# Designing a minibinder against an Mrr-like N-terminal domain protein

Target, a restriction system protein with an Mrr-like N-terminal domain from Victivallis vadensis: MSVPDYQQFMLPVLQFAEDGKLHTMSELRTYCYRKMKLSEADLAERLSSGGRTADSRIYWAKAYLIQARALESPRRGTLQITDRGRELLALKKDRLTNKDLERYQEFRDFHSPSRKSSGNKSLPDDLPETAADTANTPEEQMDSILESVNKLLAADLVKKVIEAGDKFLLLSQIL

Starting binder, 70 residues: MEEIIKNIEKKLKKFSKQLMSFNYDDDDDDEEEREIYKRFLKKLLKFKKLLDSLKGISKAKKKLEKILKR

This is the structural model for those sequences.
Amino acid sequence: MSVPDYQQFMLPVLQFAEDGKLHTMSELRTYCYRKMKLSEADLAERLSSGGRTADSRIYWAKAYLIQARALESPRRGTLQITDRGRELLALKKDRLTNKDLERYQEFRDFHSPSRKSSGNKSLPDDLPETAADTANTPEEQMDSILESVNKLLAADLVKKVIEAGDKFLLLSQIL
Amino acid sequence: MEEIIKNIEKKLKKFSKQLMSFNYDDDDDDEEEREIYKRFLKKLLKFKKLLDSLKGISKAKKKLEKILKR
């Protein structure tokens, strides 16, 4: 079992806030761990930055819901559902995604570069982006892109050294 | 190389915009949200440094190619 992607946390986060009361972020994390039945191994998973994967995904889900104005933070360190959040719950879906949030102008303005990914699927040309474009947080997307670019640069450098066998001078001048 | 650089610039702009989705505030009681913001910012700065390095390599490569064509 793996940690759910951040979009899978969107519905639990809204359900947590459904009672209309002010809630803390610690309460949100505890609710999501229980609701999504995260194992000790799931909670032990860490991002390259050292942060807990589950917490990062919960917080990005929350951040996106706030950008859609489905949640608000009327007092420091608290969360509260809005009328838009209630509209999303009224859809009675098993799962909410970014597509559901795109019904709201504020979210579209925030997230619009993502919708133009069709021309972007080849960049940096032929990145493995299928899960990264929809399932990954921005931090996870950045990690994936950095890894892919580094691999492409390493392969390109090796290829150019081989092709320029007699071009030893060229490599020394660049480096 | 120029196409890769251009795509990385677009993603840098997208990620910078997404950084604003966190409510980083000196009075924010949620330490974990603050740490997520700091980690993301640190990676964004690494991403910018990669971009600058790629631009430098691209310029040096073009200059050398012109010299070798003489």
């Amino acid at each position: 079992m793996s940690v759910p992607d951040y979009q899978q946390f969107m519905l639990p986060v809204l359900q947590f806030a459904e009672d209309g009361k002010l809630h803390t972020m610690s309460e949100l994390r505890t609710y999501c761990y229980r609701k999504m039945k995260l194992s000790e191994a799931d909670l032990a998973e860490r991002l390259s930055s050292g942060g807990r994967t589950a917490d990062s995904r919960i917080y990005w889900a929350k951040a996106y819901l706030i950008q859609a104005r489905a949640l608000e933070s009327p007092r420091r360190g608290t969360l509260q559902i809005t009328d838009r959040g209630r509209e999303l719950l009224a859809l009675k879906k098993d799962r909410l995604t970014n597509k559901d949030l795109e019904r709201y102008q504020e979210f579209r303005d925030f997230h619009s570069p993502s919708r133009k990914s069709s021309g972007n699927k080849s960049l940096p040309d032929d990145l493995p982006e299928t899960a990264a474009d929809t399932a990954n947080t921005p931090e996870e997307q950045m990690d994936s892109i950095l890894e892919s670019v580094n691999k492409l640069l390493a392969a390109d450098l090796v290829k150019k050294v081989i092709e320029a066998g007699d071009k030893f001078l060229l490599l020394s001048q660049i480096l | 190389m120029e196409e890769i650089i251009k795509n990385i610039e677009k993603k840098l702009k997208k990620f910078s915009k997404q950084l604003m989705s966190f409510n980083y505030d000196d009075d924010d009681d949620d330490e974990e949200e603050r740490e997520i913001y700091k980690r993301f910012l640190k990676k964004l700065l690494k991403f910018k440094k990669l971009l600058d390095s790629l631009k430098g390599i691209s310029k040096a490569k073009k200059k050398l190619e012109k010299i070798l064509k003489r």

The site was mostly helical. It included the target's Tyr59 and Trp60, a loop around Arg76, and a largely nonpolar stretch from Pro138 to Leu153. The binder lay across it with helices 1 and 3 and an acidic segment between them.

All structures were modelled, and every binding outcome is a prediction from those models, not a measurement. Each design was built on the best so far, the incumbent, and substitutions always refer to the binder.

## The surface around target Trp60 and Met142

The first design was Phe15Glu/Phe40His. Both rings had rested on target Pro138 and Met142, with Phe40 also reaching Trp60. The binder was predicted to end up binding worse. The pose shifted, Glu15 lost target Ile145 and His40 lost Met142, suggesting that polar replacements covered this greasy surface poorly.

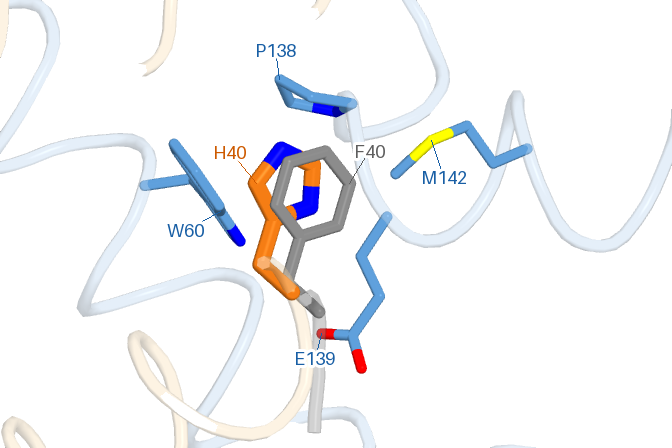
Phe40His beside target Trp60, Pro138 and Met142, with the old side chain gray, the new one orange and target residues blue. Only one of the repeated predictions is pictured each time, with dashes for its possible hydrogen bonds; the text follows the consensus of the predictions, so the two can differ.

In Gln18Asp/Ser21Asn/Phe40Ile/Phe47Val, Gln18 had hydrogen-bonded to target Tyr64, Ser21 had touched Gln67, and both phenylalanines had met Met142. In silico, affinity declined relative to the incumbent. No reliable pose emerged, leaving the cause open.

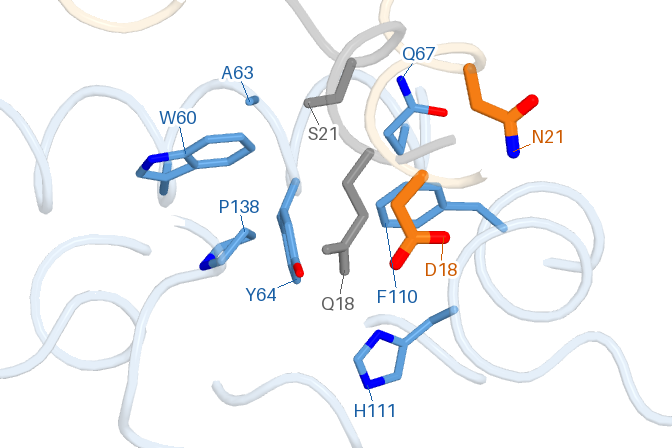
Gln18Asp/Ser21Asn near target Tyr64, Gln67 and Phe110.

Asp27Asn/Glu32Asp/Glu33Lys/Phe40Leu changed acids facing target Arg76, Asp55 and Lys62, respectively, along with the ring on Trp60. The target was expected to be bound less well. In a shifted pose, Asp32 paired with target Arg29, but the Arg76 and Lys62 salt bridges vanished, and Leu40 missed Pro138 and Met142. Any of these losses could have mattered.

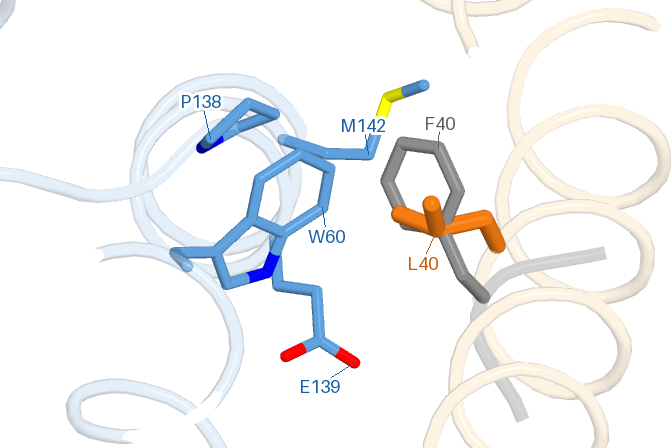
Phe40Leu near target Trp60, Pro138 and Met142.

Phe15Met/Phe22His/Lys43Gln replaced rings lying on target Met142 and Trp60, and a lysine paired with Glu139 and Asp143. Predicted binding deteriorated. The pose was too uncertain to interpret, although neutral glutamine cannot form those salt bridges.

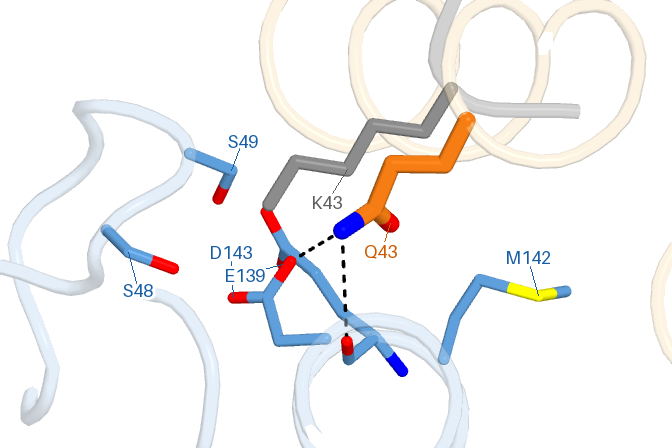
Lys43Gln near target Glu139 and Asp143.

Next came Asn7Lys/Phe22Leu. Asn7 had grazed target Leu123, while Phe22 had lain against Tyr59 and Trp60. The modelled complex was more stable, and this design became the incumbent. Leu22 kept Trp60, Lys7 made only glancing contact, and the binder's Ser21 gained a backbone hydrogen bond to target Gln67. The smaller leucine may have let its neighbours settle, though neither substitution was tested alone.

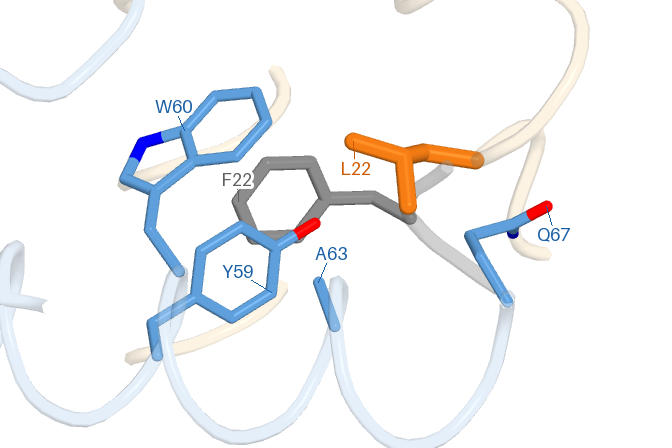
Phe22Leu near target Tyr59, Trp60 and Gln67.

## Helix 1 and the acidic segment

Lys14Tyr/Phe15Tyr changed a lysine brushing target His111 and the ring spanning Pro138 to Ile145. The binder was predicted to bind about as well as before, so the incumbent stayed. Tyr14 reached target Leu127 and Tyr15 hydrogen-bonded to Gln141, but hydrogen bonds lost elsewhere may have offset this.

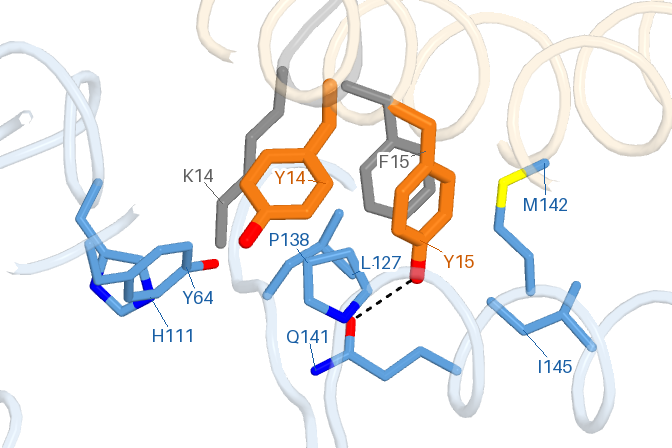
Lys14Tyr/Phe15Tyr near target Leu127, Gln141 and Ile145.

In Asp28Asn/Lys61Ile, Asp28 had hydrogen-bonded to the backbone of target Gly77, and Lys61 had paired with Asp156. Computed affinity was on par with the incumbent, which was retained. Asn28 preserved the hydrogen bond and Ile61 gave up the salt bridge, so neither charge seemed essential.

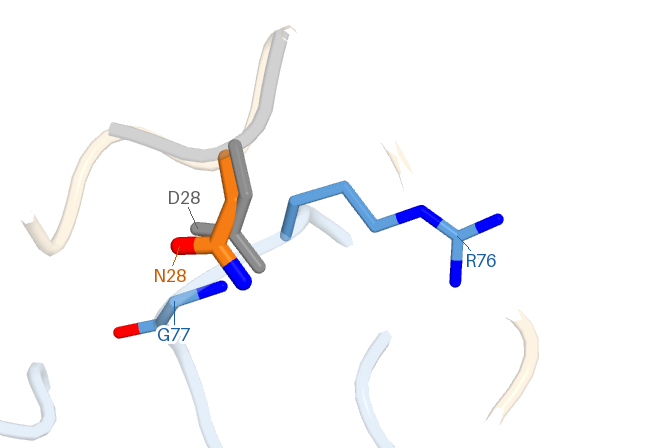
Asp28Asn beside target Arg76 and Gly77.

Lys11Leu/Phe15Tyr/Asp29Leu/Glu33Ser followed. Lys11 and Glu33 had formed salt bridges with target Asp133 and Lys62, Phe15 had covered Met142, and Asp29 had skimmed Arg76. The target was predicted to be bound better, making this the incumbent. The pose shifted, with Leu29 nestling among target Met25, Lys62, Gly77 and Leu79, while Leu11 kept Ile145, Tyr15 kept Met142 and Ser33 lay on Tyr59. Added nonpolar burial plausibly outweighed the lost salt bridges.

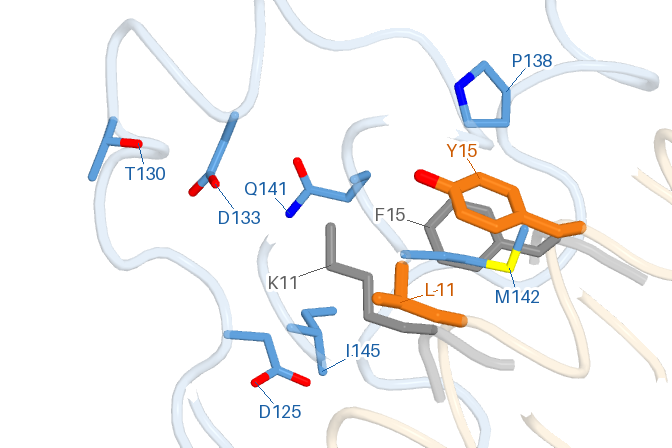
Lys11Leu/Phe15Tyr near target Asp133, Met142 and Ile145.

## Helix 3 and its neighbours

Lys17Arg/Ile36Asn/Lys61Ile altered residues touching target Pro113, Tyr59 and Asp156, respectively. Predicted binding remained comparable, and nothing was carried forward. Arg17 stayed on Pro113, Asn36 hydrogen-bonded to target Ser56, and Ile61 met Leu157 and Lys160. Position 36 apparently tolerated a polar residue of similar size.

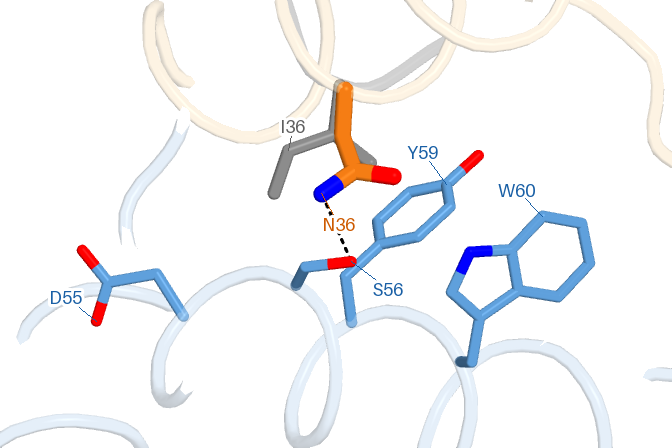
Ile36Asn near target Ser56 and Tyr59.

In Met1Lys/Tyr15Asn/Glu32Lys, Met1 had grazed target Leu153, Tyr15 had covered Pro138 and Met142, and Glu32 had sat between Arg29 and Asp55. The complex was computed to be far less stable. No dependable pose was found, so losing the ring at 15 and reversing the charge at 32 were only suspects.

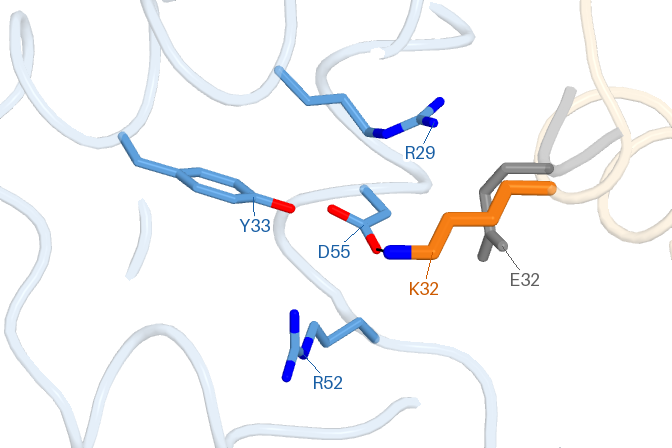
Glu32Lys near target Arg29, Arg52 and Asp55.

Glu32Tyr/Arg39Tyr replaced charged residues resting on target Arg29 and Ser49. The binder ended up with much worse predicted binding. The tyrosines kept those partners, but the binder's Leu29 slipped off target Met25 and Lys62. That loss or the missing charges may have been responsible.

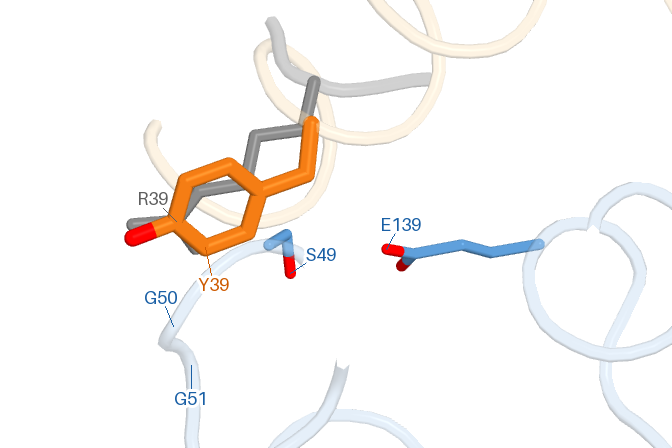
Arg39Tyr near target Ser49 and Glu139.

Lys14Tyr/Leu50Gln/Ser53Glu changed peripheral residues: Lys14 had brushed target His111, Leu50 had skimmed Leu146 and Val149, and Ser53 had no steady partner. In silico, affinity improved, and the design became the incumbent. In a shifted pose, Gln50 lay along target Leu146, Val149 and Leu153 and hydrogen-bonded to Asn150 and the Leu146 backbone. Tyr14 and Glu53 made only slight contact, so glutamine's mix of packing and polar bonding was the likeliest explanation, though it was not isolated.

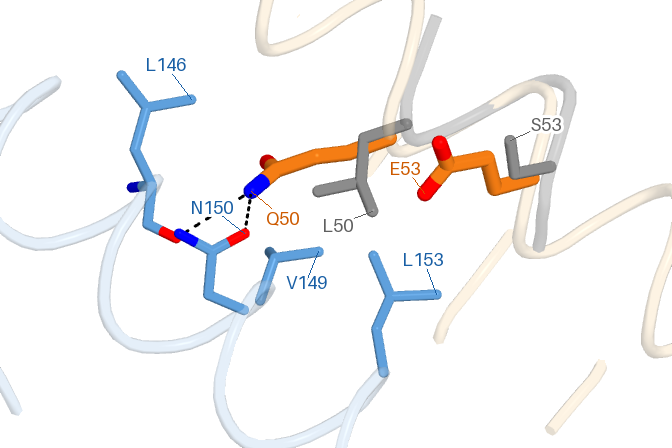
Leu50Gln/Ser53Glu near target Leu146, Asn150 and Leu153, with the old binder laid onto the new pose.

In Ile36Trp/Phe47Leu, Ile36 had touched target Ser56 and Tyr59, and Phe47 had covered Met142, Ile145 and Leu146. The target was expected to be bound far less well. Leu47 kept its partners and Trp36 added hydrogen bonds, but the binder's Lys17 lost target Asp109 and Phe110. The bulky indole may have disturbed the wider fit.

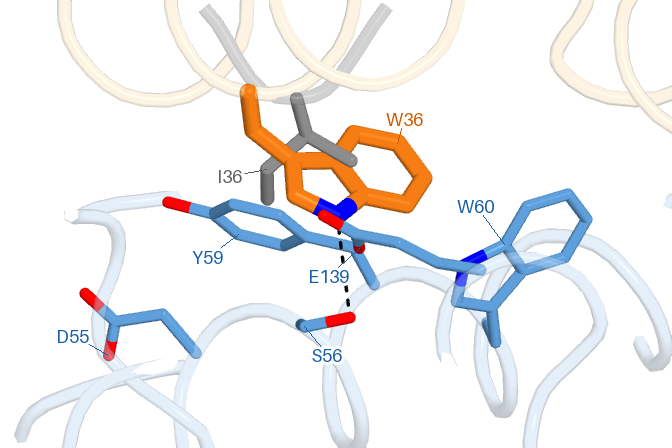
Ile36Trp near target Ser56, Tyr59, Trp60 and Glu139.

Tyr15Phe/Phe47Tyr/Lys61Met changed a ring hydrogen-bonded to target Gln141, another lying on Met142, Ile145 and Leu146, and a lysine by then without a stable partner. Modelled binding deteriorated. Met61 reached target Lys160, but Phe15 lacked the hydrogen bond and Tyr47 retained only Leu146. A hydroxyl probably suited the polar rim near 15 better than the nonpolar patch under 47.

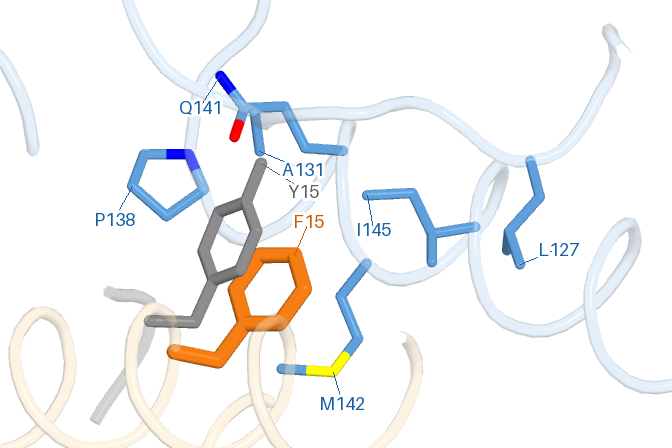
Tyr15Phe near target Pro138, Gln141 and Ile145.

## The target's Phe110 edge and Tyr59 flank

In Lys17Arg/Gln18Met, the old residues had hydrogen-bonded to the target's Asp109 backbone and Tyr64, respectively. The predicted complex was about equally stable, and the incumbent stood. Arg17 bonded to the target's Phe110 backbone instead, while Met18 packed against Tyr64, apparently compensating for the lost hydrogen bond.

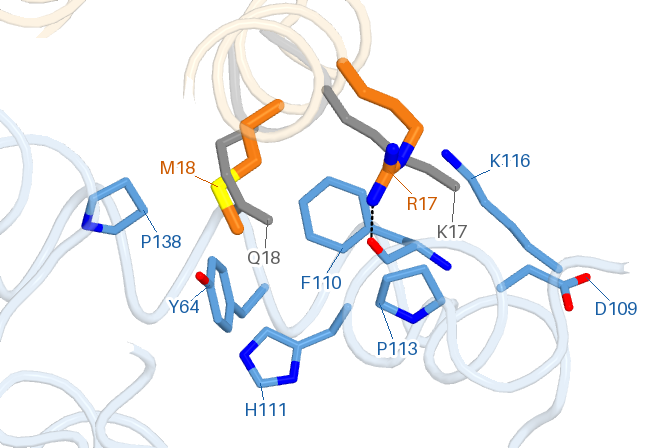
Lys17Arg/Gln18Met near target Tyr64, Asp109 and Phe110.

Leu22Arg/Leu29Met/Glu32Lys/Leu54Trp altered residues on target Trp60, Arg76, Arg29 and Leu153, respectively. The binder was predicted to end up binding much worse. The pose shifted, Met29 made little contact and Trp54 lost target Leu152. Lys32 paired with target Asp55 but sat near Arg29 and Arg52, while Arg22 left Trp60 and approached Lys62. Charge repulsion probably contributed.

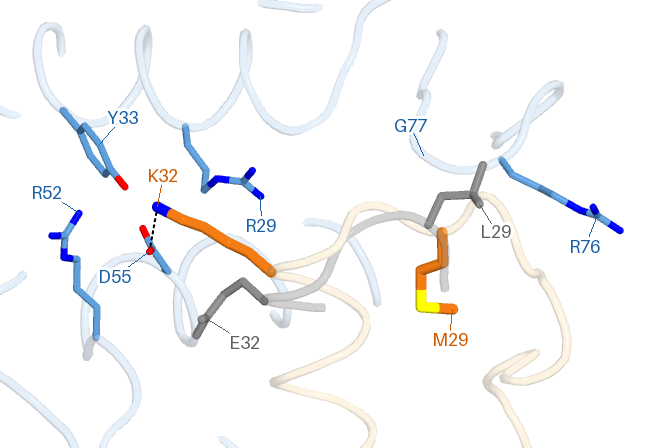
Leu29Met/Glu32Lys near target Arg29, Asp55 and Arg76.

In Leu11Tyr/Asp25Gln/Ile36Trp, Leu11 had touched target Leu127, Asp25 had bonded through its backbone to Arg76, and Ile36 had lain on Tyr59. Computed affinity declined sharply. Tyr11 added target Ile145 and Gln25 only grazed Arg76. Trp36 reached target Trp60 while the binder's Leu22 and Asp27 lost Tyr59, again suggesting crowding at 36.

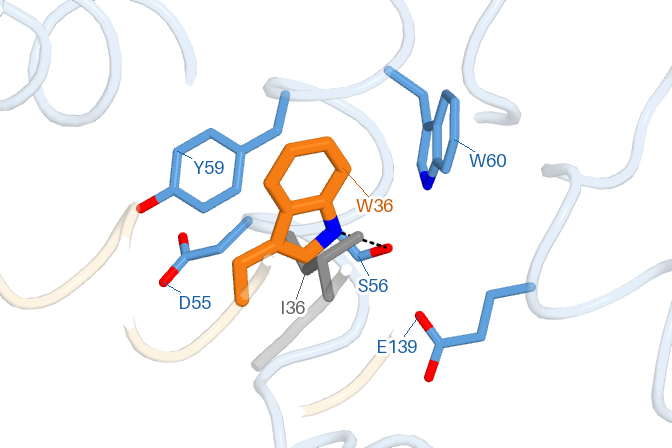
Ile36Trp near target Ser56, Tyr59 and Trp60.

Ile8Leu/Glu32Asp/Phe40Ile changed residues touching target Val149, Arg29 and the Trp60/Met142 surface, respectively. The target was predicted to be bound far less well. Leu8 kept Val149 and Asp32 formed a salt bridge with Arg29, but Ile40 lost Pro138 and Met142. As with leucine earlier, the smaller side chain seemed unable to span that surface.

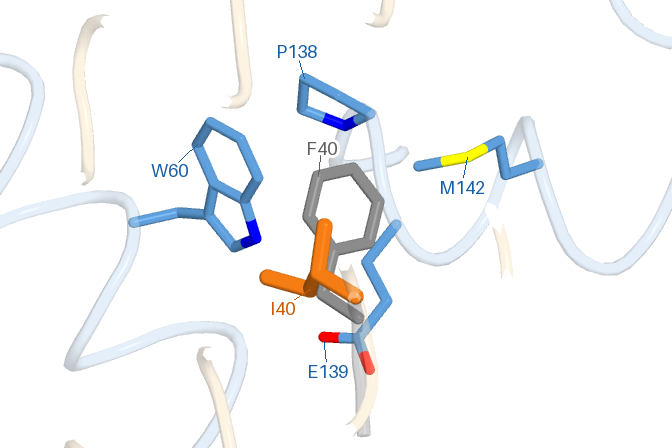
Phe40Ile near target Trp60, Pro138 and Met142.

## The resulting interface

The best design carried Asn7Lys/Lys11Leu/Lys14Tyr/Phe15Tyr/Phe22Leu/Asp29Leu/Glu33Ser/Leu50Gln/Ser53Glu. It was predicted to bind far better than the starting binder, with a confidently modelled interface.

Final sequence: MEEIIKKIEKLLKYYSKQLMSLNYDDDDLDEESREIYKRFLKKLLKFKKQLDELKGISKAKKKLEKILKR

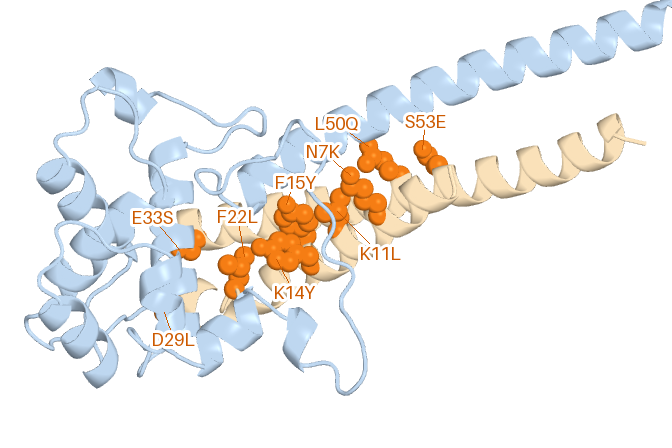
The whole final complex, with the target pale blue, the binder pale orange and side chains that differ from the start as orange spheres.

Substitutions always came in groups, so individual preferences remain inferences. The predictions favored an aromatic core around target Met142: tyrosine at binder position 15, bonding to Gln141, and phenylalanine at 40 and 47. Around that core, they favored Lys43 against target Glu139 and Asp143, Gln50 beside Asn150, leucine at 22 on Trp60, leucine at 11 and 29, and an acidic segment facing target Arg29, Lys62 and Arg76. Binder positions 17, 18, 28 and 61 tolerated some change.

The models argued against losing the rings at binder positions 15, 40 or 47, a hydroxyl at 47, tryptophan at 36 and positive charge at 22. Every design that replaced Glu32 also had weaker predicted binding, even when it gained a salt bridge there.